# Design review: a nanobody against a Microbacterium PqqD family protein

Target sequence: MSIGVAPSVGVEIADDAVYAAALPDGPIIVLRDSAQLIWQEAVGRERDQAIAAIAGLTGEAEGAISGPFHAFVDELVALGLLRED

Starting nanobody: QVQLVESGGGLVQAGGSLRLSCAASGRTSSINAMGWFRQAPGKEREFVAAIRWSDGSTYYADSVKGRFTISRDNAKNTVYLQMNSLKPEDTAVYYCAAAVILPSGRYEITIEYWGQGTQVTVSS

The predicted pose of the binder on its target:
Amino acid sequence: MSIGVAPSVGVEIADDAVYAAALPDGPIIVLRDSAQLIWQEAVGRERDQAIAAIAGLTGEAEGAISGPFHAFVDELVALGLLRED
Amino acid sequence: QVQLVESGGGLVQAGGSLRLSCAASGRTSSINAMGWFRQAPGKEREFVAAIRWSDGSTYYADSVKGRFTISRDNAKNTVYLQMNSLKPEDTAVYYCAAAVILPSGRYEITIEYWGQGTQVTVSS
């Protein structure tokens, strides 16, 4: 299953943040720091592939990344910002 | 999961006062801070005031110190912005915001929720 942006979600990627909202009436969610990194590496990938990509970029072990990664994706799916196909 | 509804905006003469309210609903137990930002036409959104949920600490932009007071209702998930000595320069859409920090082992994931805003217009 690949992670994607959910339907009717607006996304703007800036230098220091990702801005996302379920249109037209959703609150604006601002993702900074590690949340920004996880979003940018997750969209378009399966969870295991995204974890490996983040590990490659940061030099951290996959085992240290997987917990935070899964919690992040689970929350954003529950909020209707991401989906998995 | 967190919804924010602002109220209390309107038209007021310079030197007047307004009180804004922001009611949070949904999964509010995760809120770590709430605050106010504003955006005038053609300008970037700017910080106005915030209150930390854990200890009630307050923070203000220099441009509003001494004139605006942020407060929290102890029994409700509601914050207020008391705006005194209003100036035409305070004219803006005022947005309520809430920050949720999701601990994730050694990483923190920050999700910020924003309201849709309430118009404040200060006439000379």

In the starting complex, the nanobody bound mainly through CDR3. The loop lay against the target's Pro68, Phe72 and Glu75 on a helix and reached across to a strand containing Ile28 to Val30. Polar contacts went to the target's Arg32, Ser34 and Glu60. All structures and binding effects in this review were computed, and none was observed experimentally.

Residues are numbered sequentially along each chain, without an antibody numbering scheme. Each mutant was compared with its parent sequence, the best design up to that point.

## Tyrosine 107 to arginine, isoleucine 109 to glutamate

The model indicated that mutating tyrosine 107 to arginine and isoleucine 109 to glutamate likely diminished binding greatly. In the parent's CDR3, Tyr107 hydrogen-bonded to the target's Glu60 and rested against it and Pro68, while Ile109 touched the target's Phe72. The mutant could not be placed reliably on the target. Putting a charge against a phenyl ring was plausibly costly, but the two mutations' effects could not be separated.

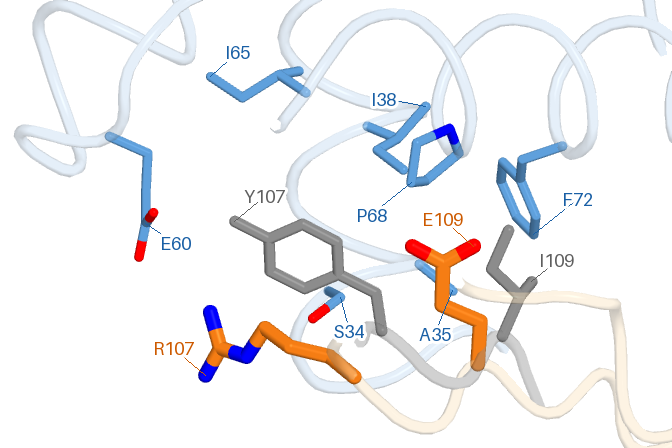
Tyrosine 107 to arginine and isoleucine 109 to glutamate near the target's Glu60, Pro68 and Phe72, with old side chains gray, new ones orange and target residues blue. Each close-up shows one of several predicted models, with close polar atoms joined by dashes; the text follows the consensus of the predictions, so the two can differ.

## Tyrosine 107 to aspartate

Tyrosine 107 to aspartate appeared to compromise predicted binding, and no dependable complex emerged. Aspartate lacked the ring that had covered the target's Pro68, and it replaced a hydrogen-bond partner of Glu60 with a like charge. Either could have mattered in this parent.

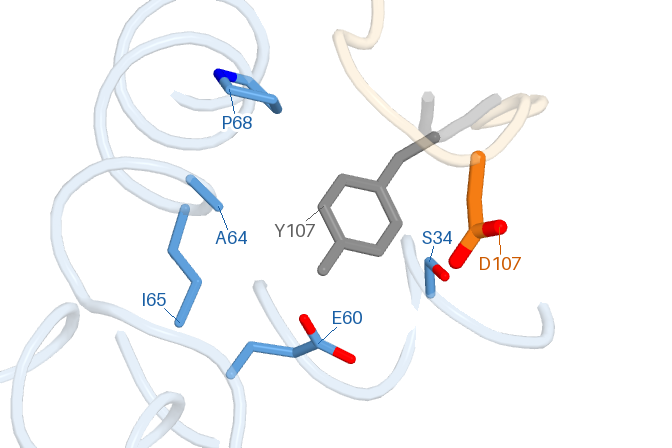
Tyrosine 107 to aspartate, with the target's Ser34, Glu60 and Pro68.

## Leucine 102 to glycine, serine 104 to glycine

With leucine 102 and serine 104 both mutated to glycine, the modelled hold on the target was looser than the parent's. These CDR3 residues had leaned on the target's Glu75 and Pro68, respectively, and the mutant's position was uncertain. Two glycines removed contact surface and probably made the loop more flexible.

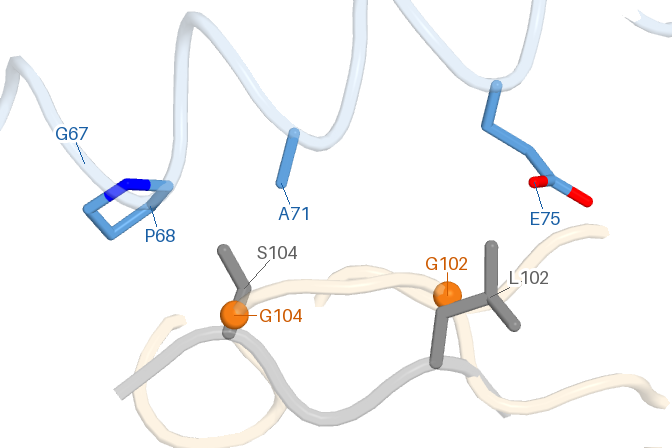
Leucine 102 and serine 104 to glycine, beside the target's Pro68, Ala71 and Glu75.

## Isoleucine 111 to valine, glutamate 112 to tyrosine

For isoleucine 111 to valine with glutamate 112 to tyrosine, predicted binding deteriorated. In the parent's CDR3, Ile111 touched the target's Ile29, and Glu112 lay on its Val30 while forming a salt bridge with its Arg32. The mutant shortened one side chain and removed the other's charge, and it had no well-defined binding mode.

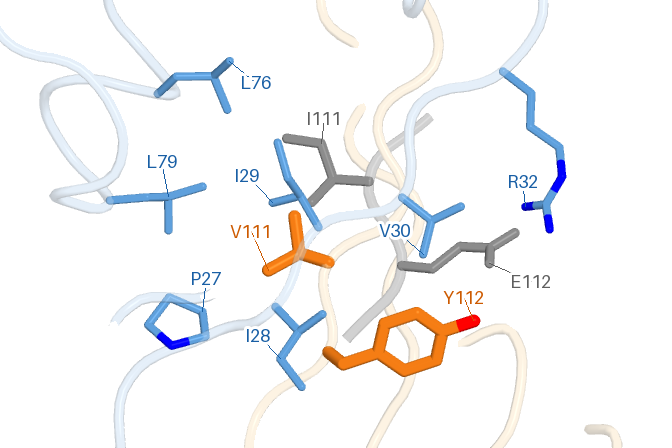
Isoleucine 111 to valine and glutamate 112 to tyrosine, with the target's Ile29, Val30 and Arg32.

## Tyrosine 107 to lysine

The computed verdict on tyrosine 107 to lysine was detrimental. Lysine could in principle have paired with the target's Glu60, yet no reliable pose was found. Since both charges had fared poorly here, losing the tyrosine's packing and hydrogen bond seemed a better explanation than repulsion alone.

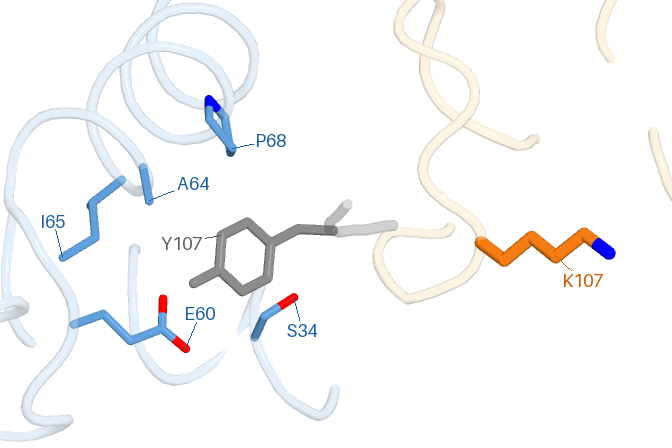
Tyrosine 107 to lysine, laid onto the parent's pose near the target's Glu60 and Pro68.

## Glutamate 112 to tyrosine

With glutamate 112 to tyrosine alone, the complex was expected to be less stable. Its geometry was again uncertain. This mutation was therefore enough to hurt without Val111, probably because tyrosine could not maintain the salt bridge to the target's Arg32.

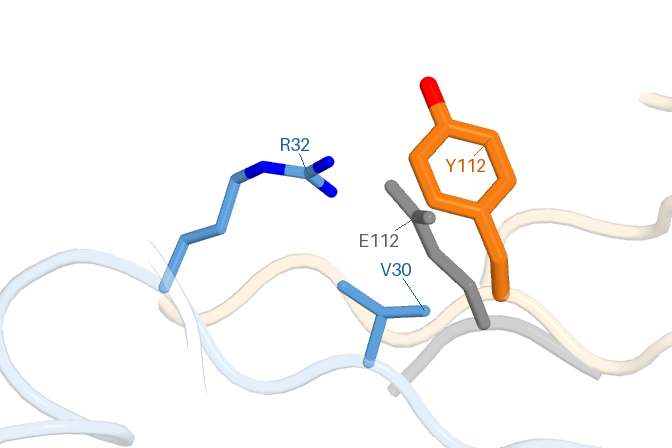
Glutamate 112 to tyrosine, laid onto the parent's pose beside the target's Val30 and Arg32.

## Serine 104 to glycine

According to the model, serine 104 to glycine likely had little effect on binding, and the parent was kept. Glycine only grazed the target's Pro68. Elsewhere, the binder's Gln1 and Tyr113 gained hydrogen bonds to the target's Glu75, Leu102 reached Phe72, and Tyr113 left Pro27. The serine side chain thus looked dispensable, which pointed to the loss of Leu102, or the two glycines together, as the earlier double mutant's problem.

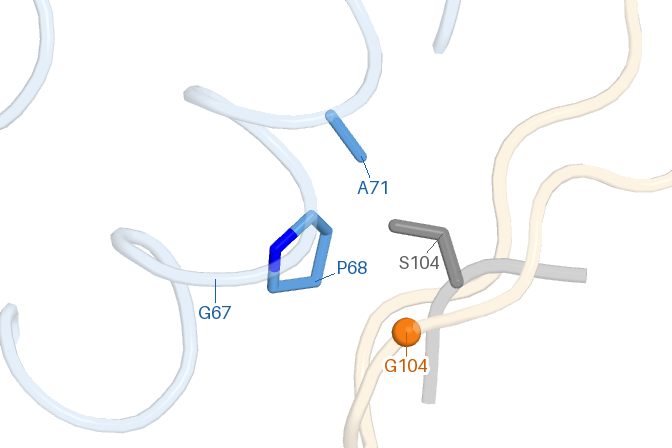
Serine 104 to glycine, with the target's Gly67, Pro68 and Ala71.

## Tyrosine 113 to leucine

Tyrosine 113 to leucine appeared to boost predicted binding, and this mutant became the parent sequence. At the end of CDR3, the tyrosine had touched the target's Pro27, Ile29 and Leu79. Leucine kept the first two, while the binder's Val2 took up Leu79. In CDR1, Arg27 gained contact with the target's Ala78 and Ser30 hydrogen-bonded to its Glu75, although the binder's Ile111 lost Ile29. The smaller side chain may have suited this nonpolar patch and let CDR1 settle closer.

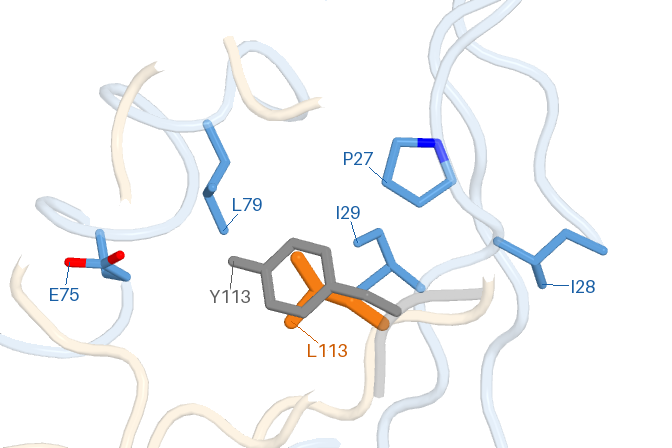
Tyrosine 113 to leucine, among the target's Pro27, Ile29 and Leu79.

## Arginine 27 to serine

Arginine 27 to serine gave a firmer modelled hold than the parent's, and it was carried forward. The CDR1 arginine had lain against the target's Glu75 and Ala78 and formed a salt bridge with Glu75. Serine kept only the Ala78 contact, so the contacts did not explain the gain. A short side chain may simply have fitted more easily beside the helix.

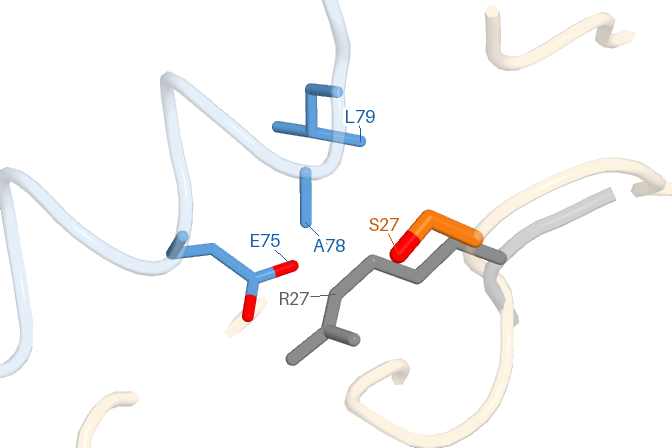
Arginine 27 to serine, next to the target's Glu75, Ala78 and Leu79.

## Serine 30 to threonine

After serine 30 to threonine, predicted binding persisted essentially unchanged, and the parent stayed. The CDR1 serine's hydrogen bond to the target's Glu75 disappeared, and threonine made no lasting contact, while the binder's Gln1 picked up the target's Ala22. That hydrogen bond apparently contributed little, or was easily offset.

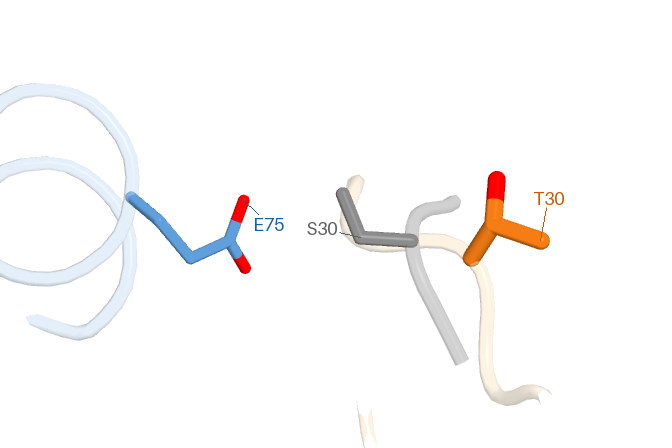
Serine 30 to threonine, with the target's Glu75.

## Tyrosine 107 to leucine, isoleucine 111 to tryptophan

Tyrosine 107 to leucine with isoleucine 111 to tryptophan was computed to be highly detrimental. The mutant had no trustworthy pose. In this parent, Tyr107 still hydrogen-bonded to the target's Glu60, and Ile111 sat among its Leu31, Phe72, Glu75 and Leu76. Leucine could not supply that bond, and tryptophan may have been too large for the pocket, but neither was tested alone.

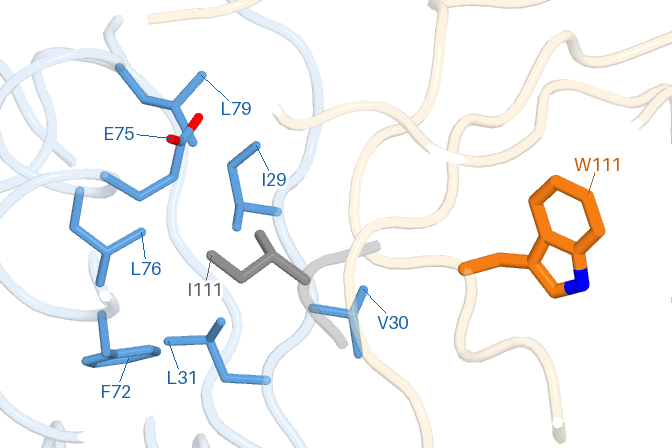
Isoleucine 111 to tryptophan, laid onto the parent's pose among the target's Leu31, Phe72, Glu75 and Leu76.

## Serine 27 to tyrosine, serine 104 to asparagine

Once the binder acquired serine 27 to tyrosine and serine 104 to asparagine, the complex was expected to be far less stable. The two serines had touched the target's Ala78 and Pro68, respectively, and the mutant could not be positioned with confidence. Both replacements added bulk against the helix, so crowding at either site was a possible cause.

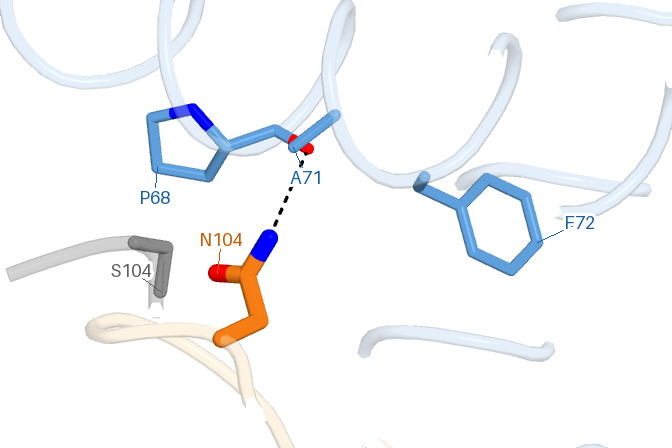
Serine 104 to asparagine, near the target's Pro68, Ala71 and Phe72.

## Leucine 102 to isoleucine

The model suggested that leucine 102 to isoleucine likely enhanced binding, making this mutant the new parent sequence. Leucine had contacted the target's Ala71, Phe72 and Glu75, whereas isoleucine contacted Pro68, Ala71 and Phe72. Branching nearer the backbone seemed to move the side chain onto a more uniformly nonpolar surface. The binder's Ile109 also exchanged the target's Pro68 for Ile38, and Tyr107 lost its hydrogen bond to Glu60.

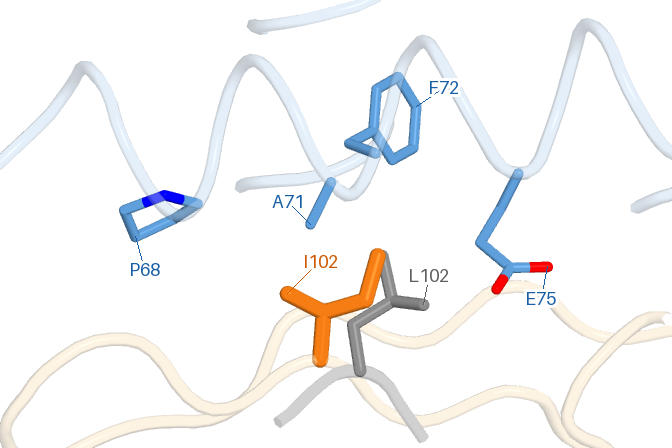
Leucine 102 to isoleucine, against the target's Pro68, Ala71, Phe72 and Glu75.

## Arginine 52 to serine, threonine 110 to isoleucine

Arginine 52 to serine with threonine 110 to isoleucine appeared to compromise predicted binding severely. Position 52, in CDR2, had no persistent target contact before or after. In CDR3, Thr110 had only brushed the target's Val30, Leu31 and Ala35. Isoleucine pressed on Val30, but the binder shifted its pose, perhaps disturbing the rest of the interface.

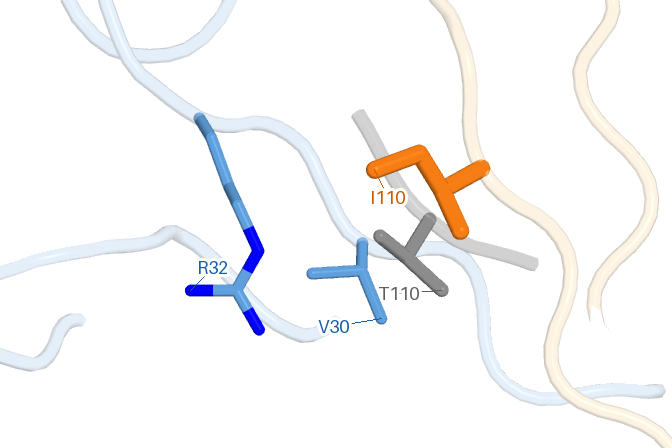
Threonine 110 to isoleucine near the target's Val30 and Arg32, with the parent laid onto the mutant's pose.

## Threonine 110 to isoleucine

With threonine 110 to isoleucine alone, the modelled hold was much looser than the parent's. Ile110 now met the target's Tyr19, Ile28 and Val30 and formed a backbone-to-backbone hydrogen bond with Ile28. These partners suggested that CDR3 had slid along the target's strand into a less favorable arrangement. The mutation at position 52 was not needed to produce a large loss.

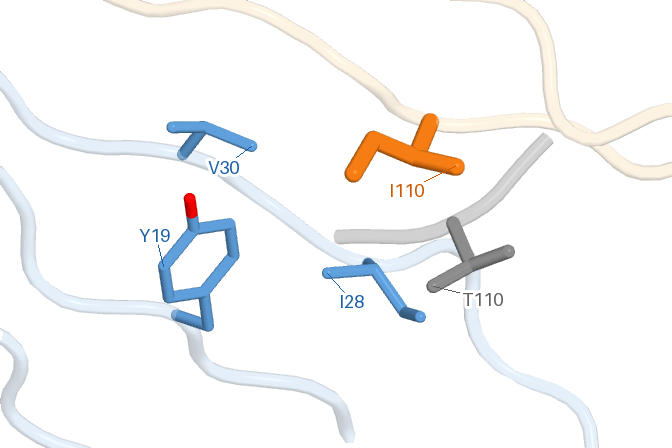
Threonine 110 to isoleucine with the target's Tyr19, Ile28 and Val30, the parent being laid onto the mutant's pose.

## Tyrosine 107 to aspartate, threonine 110 to isoleucine

For tyrosine 107 to aspartate with threonine 110 to isoleucine, predicted binding improved, and both mutations were kept. Tyr107 had by then only skimmed the target's Ser34 and Glu60, and aspartate made no stable contact. Ile110 lightly touched the target's Val30, Leu31 and Ala35, as threonine had. Elsewhere, the binder's Ser27, Ser30 and Ile109 regained the target's Ala78, Glu75 and Pro68, respectively.

Each mutation had been unfavorable alone, although Asp107 was tested singly only in the starting design, where the tyrosine was well engaged. Replacing it may have cost less once it had disengaged. Adding Asp107 reversed the effect of Ile110, but the local contacts did not show why.

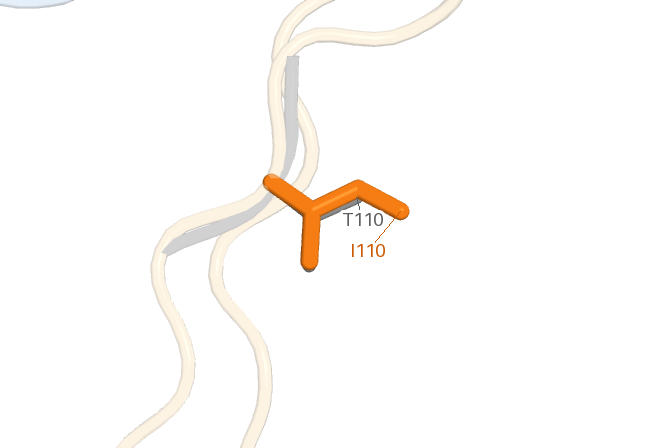
Threonine 110 to isoleucine, with no target residue close enough to be drawn.

## The resulting design

This last mutant was the best overall, with a confidently modelled interface and far better predicted binding than the start. It carried Ser27, Ile102, Asp107, Ile110 and Leu113.

Final sequence: QVQLVESGGGLVQAGGSLRLSCAASGSTSSINAMGWFRQAPGKEREFVAAIRWSDGSTYYADSVKGRFTISRDNAKNTVYLQMNSLKPEDTAVYYCAAAVIIPSGRDEIIIELWGQGTQVTVSS

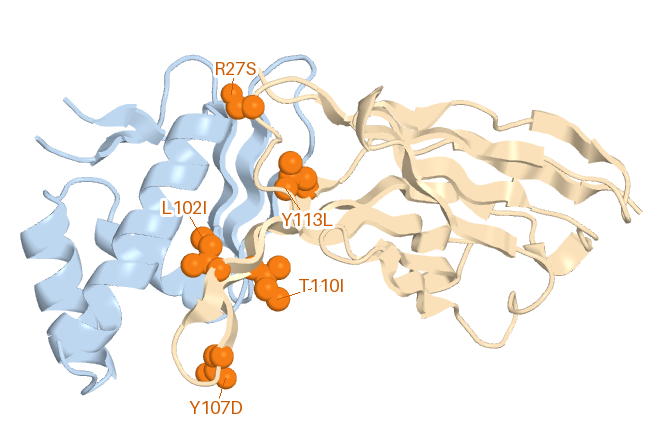
The final complex, with the target pale blue, the binder pale orange and side chains that differ from the start as orange spheres.

## What the target wanted from a binder

The predictions favored medium-sized aliphatic side chains at the center of the interface. The binder's Ile102, Ile109 and Ile111 surrounded the target's Phe72, with Ile109 also reaching Ala35, Ile38 and Pro68, and Ile111 reaching Leu31 and Leu76. Leucine was preferred to tyrosine at binder position 113, against the target's Pro27 and Ile29.

Along the target's strand, the binder's Glu112 and Trp114 made backbone hydrogen bonds to Val30 and Ile28, respectively. The predictions favored keeping Glu112, probably for its salt bridge to Arg32. Small residues suited binder positions 27 and 104, and Ser27 hydrogen-bonded to the backbone of the target's Ala78.

Mutants with glycine at binder position 102, a charge at 109, tryptophan at 111 or extra bulk at 27 and 104 all fared poorly, though these were tested only in pairs. Positions 107 and 110 depended on context: the predictions favored tyrosine at 107 while it engaged the target's Glu60, and isoleucine at 110 only alongside Asp107.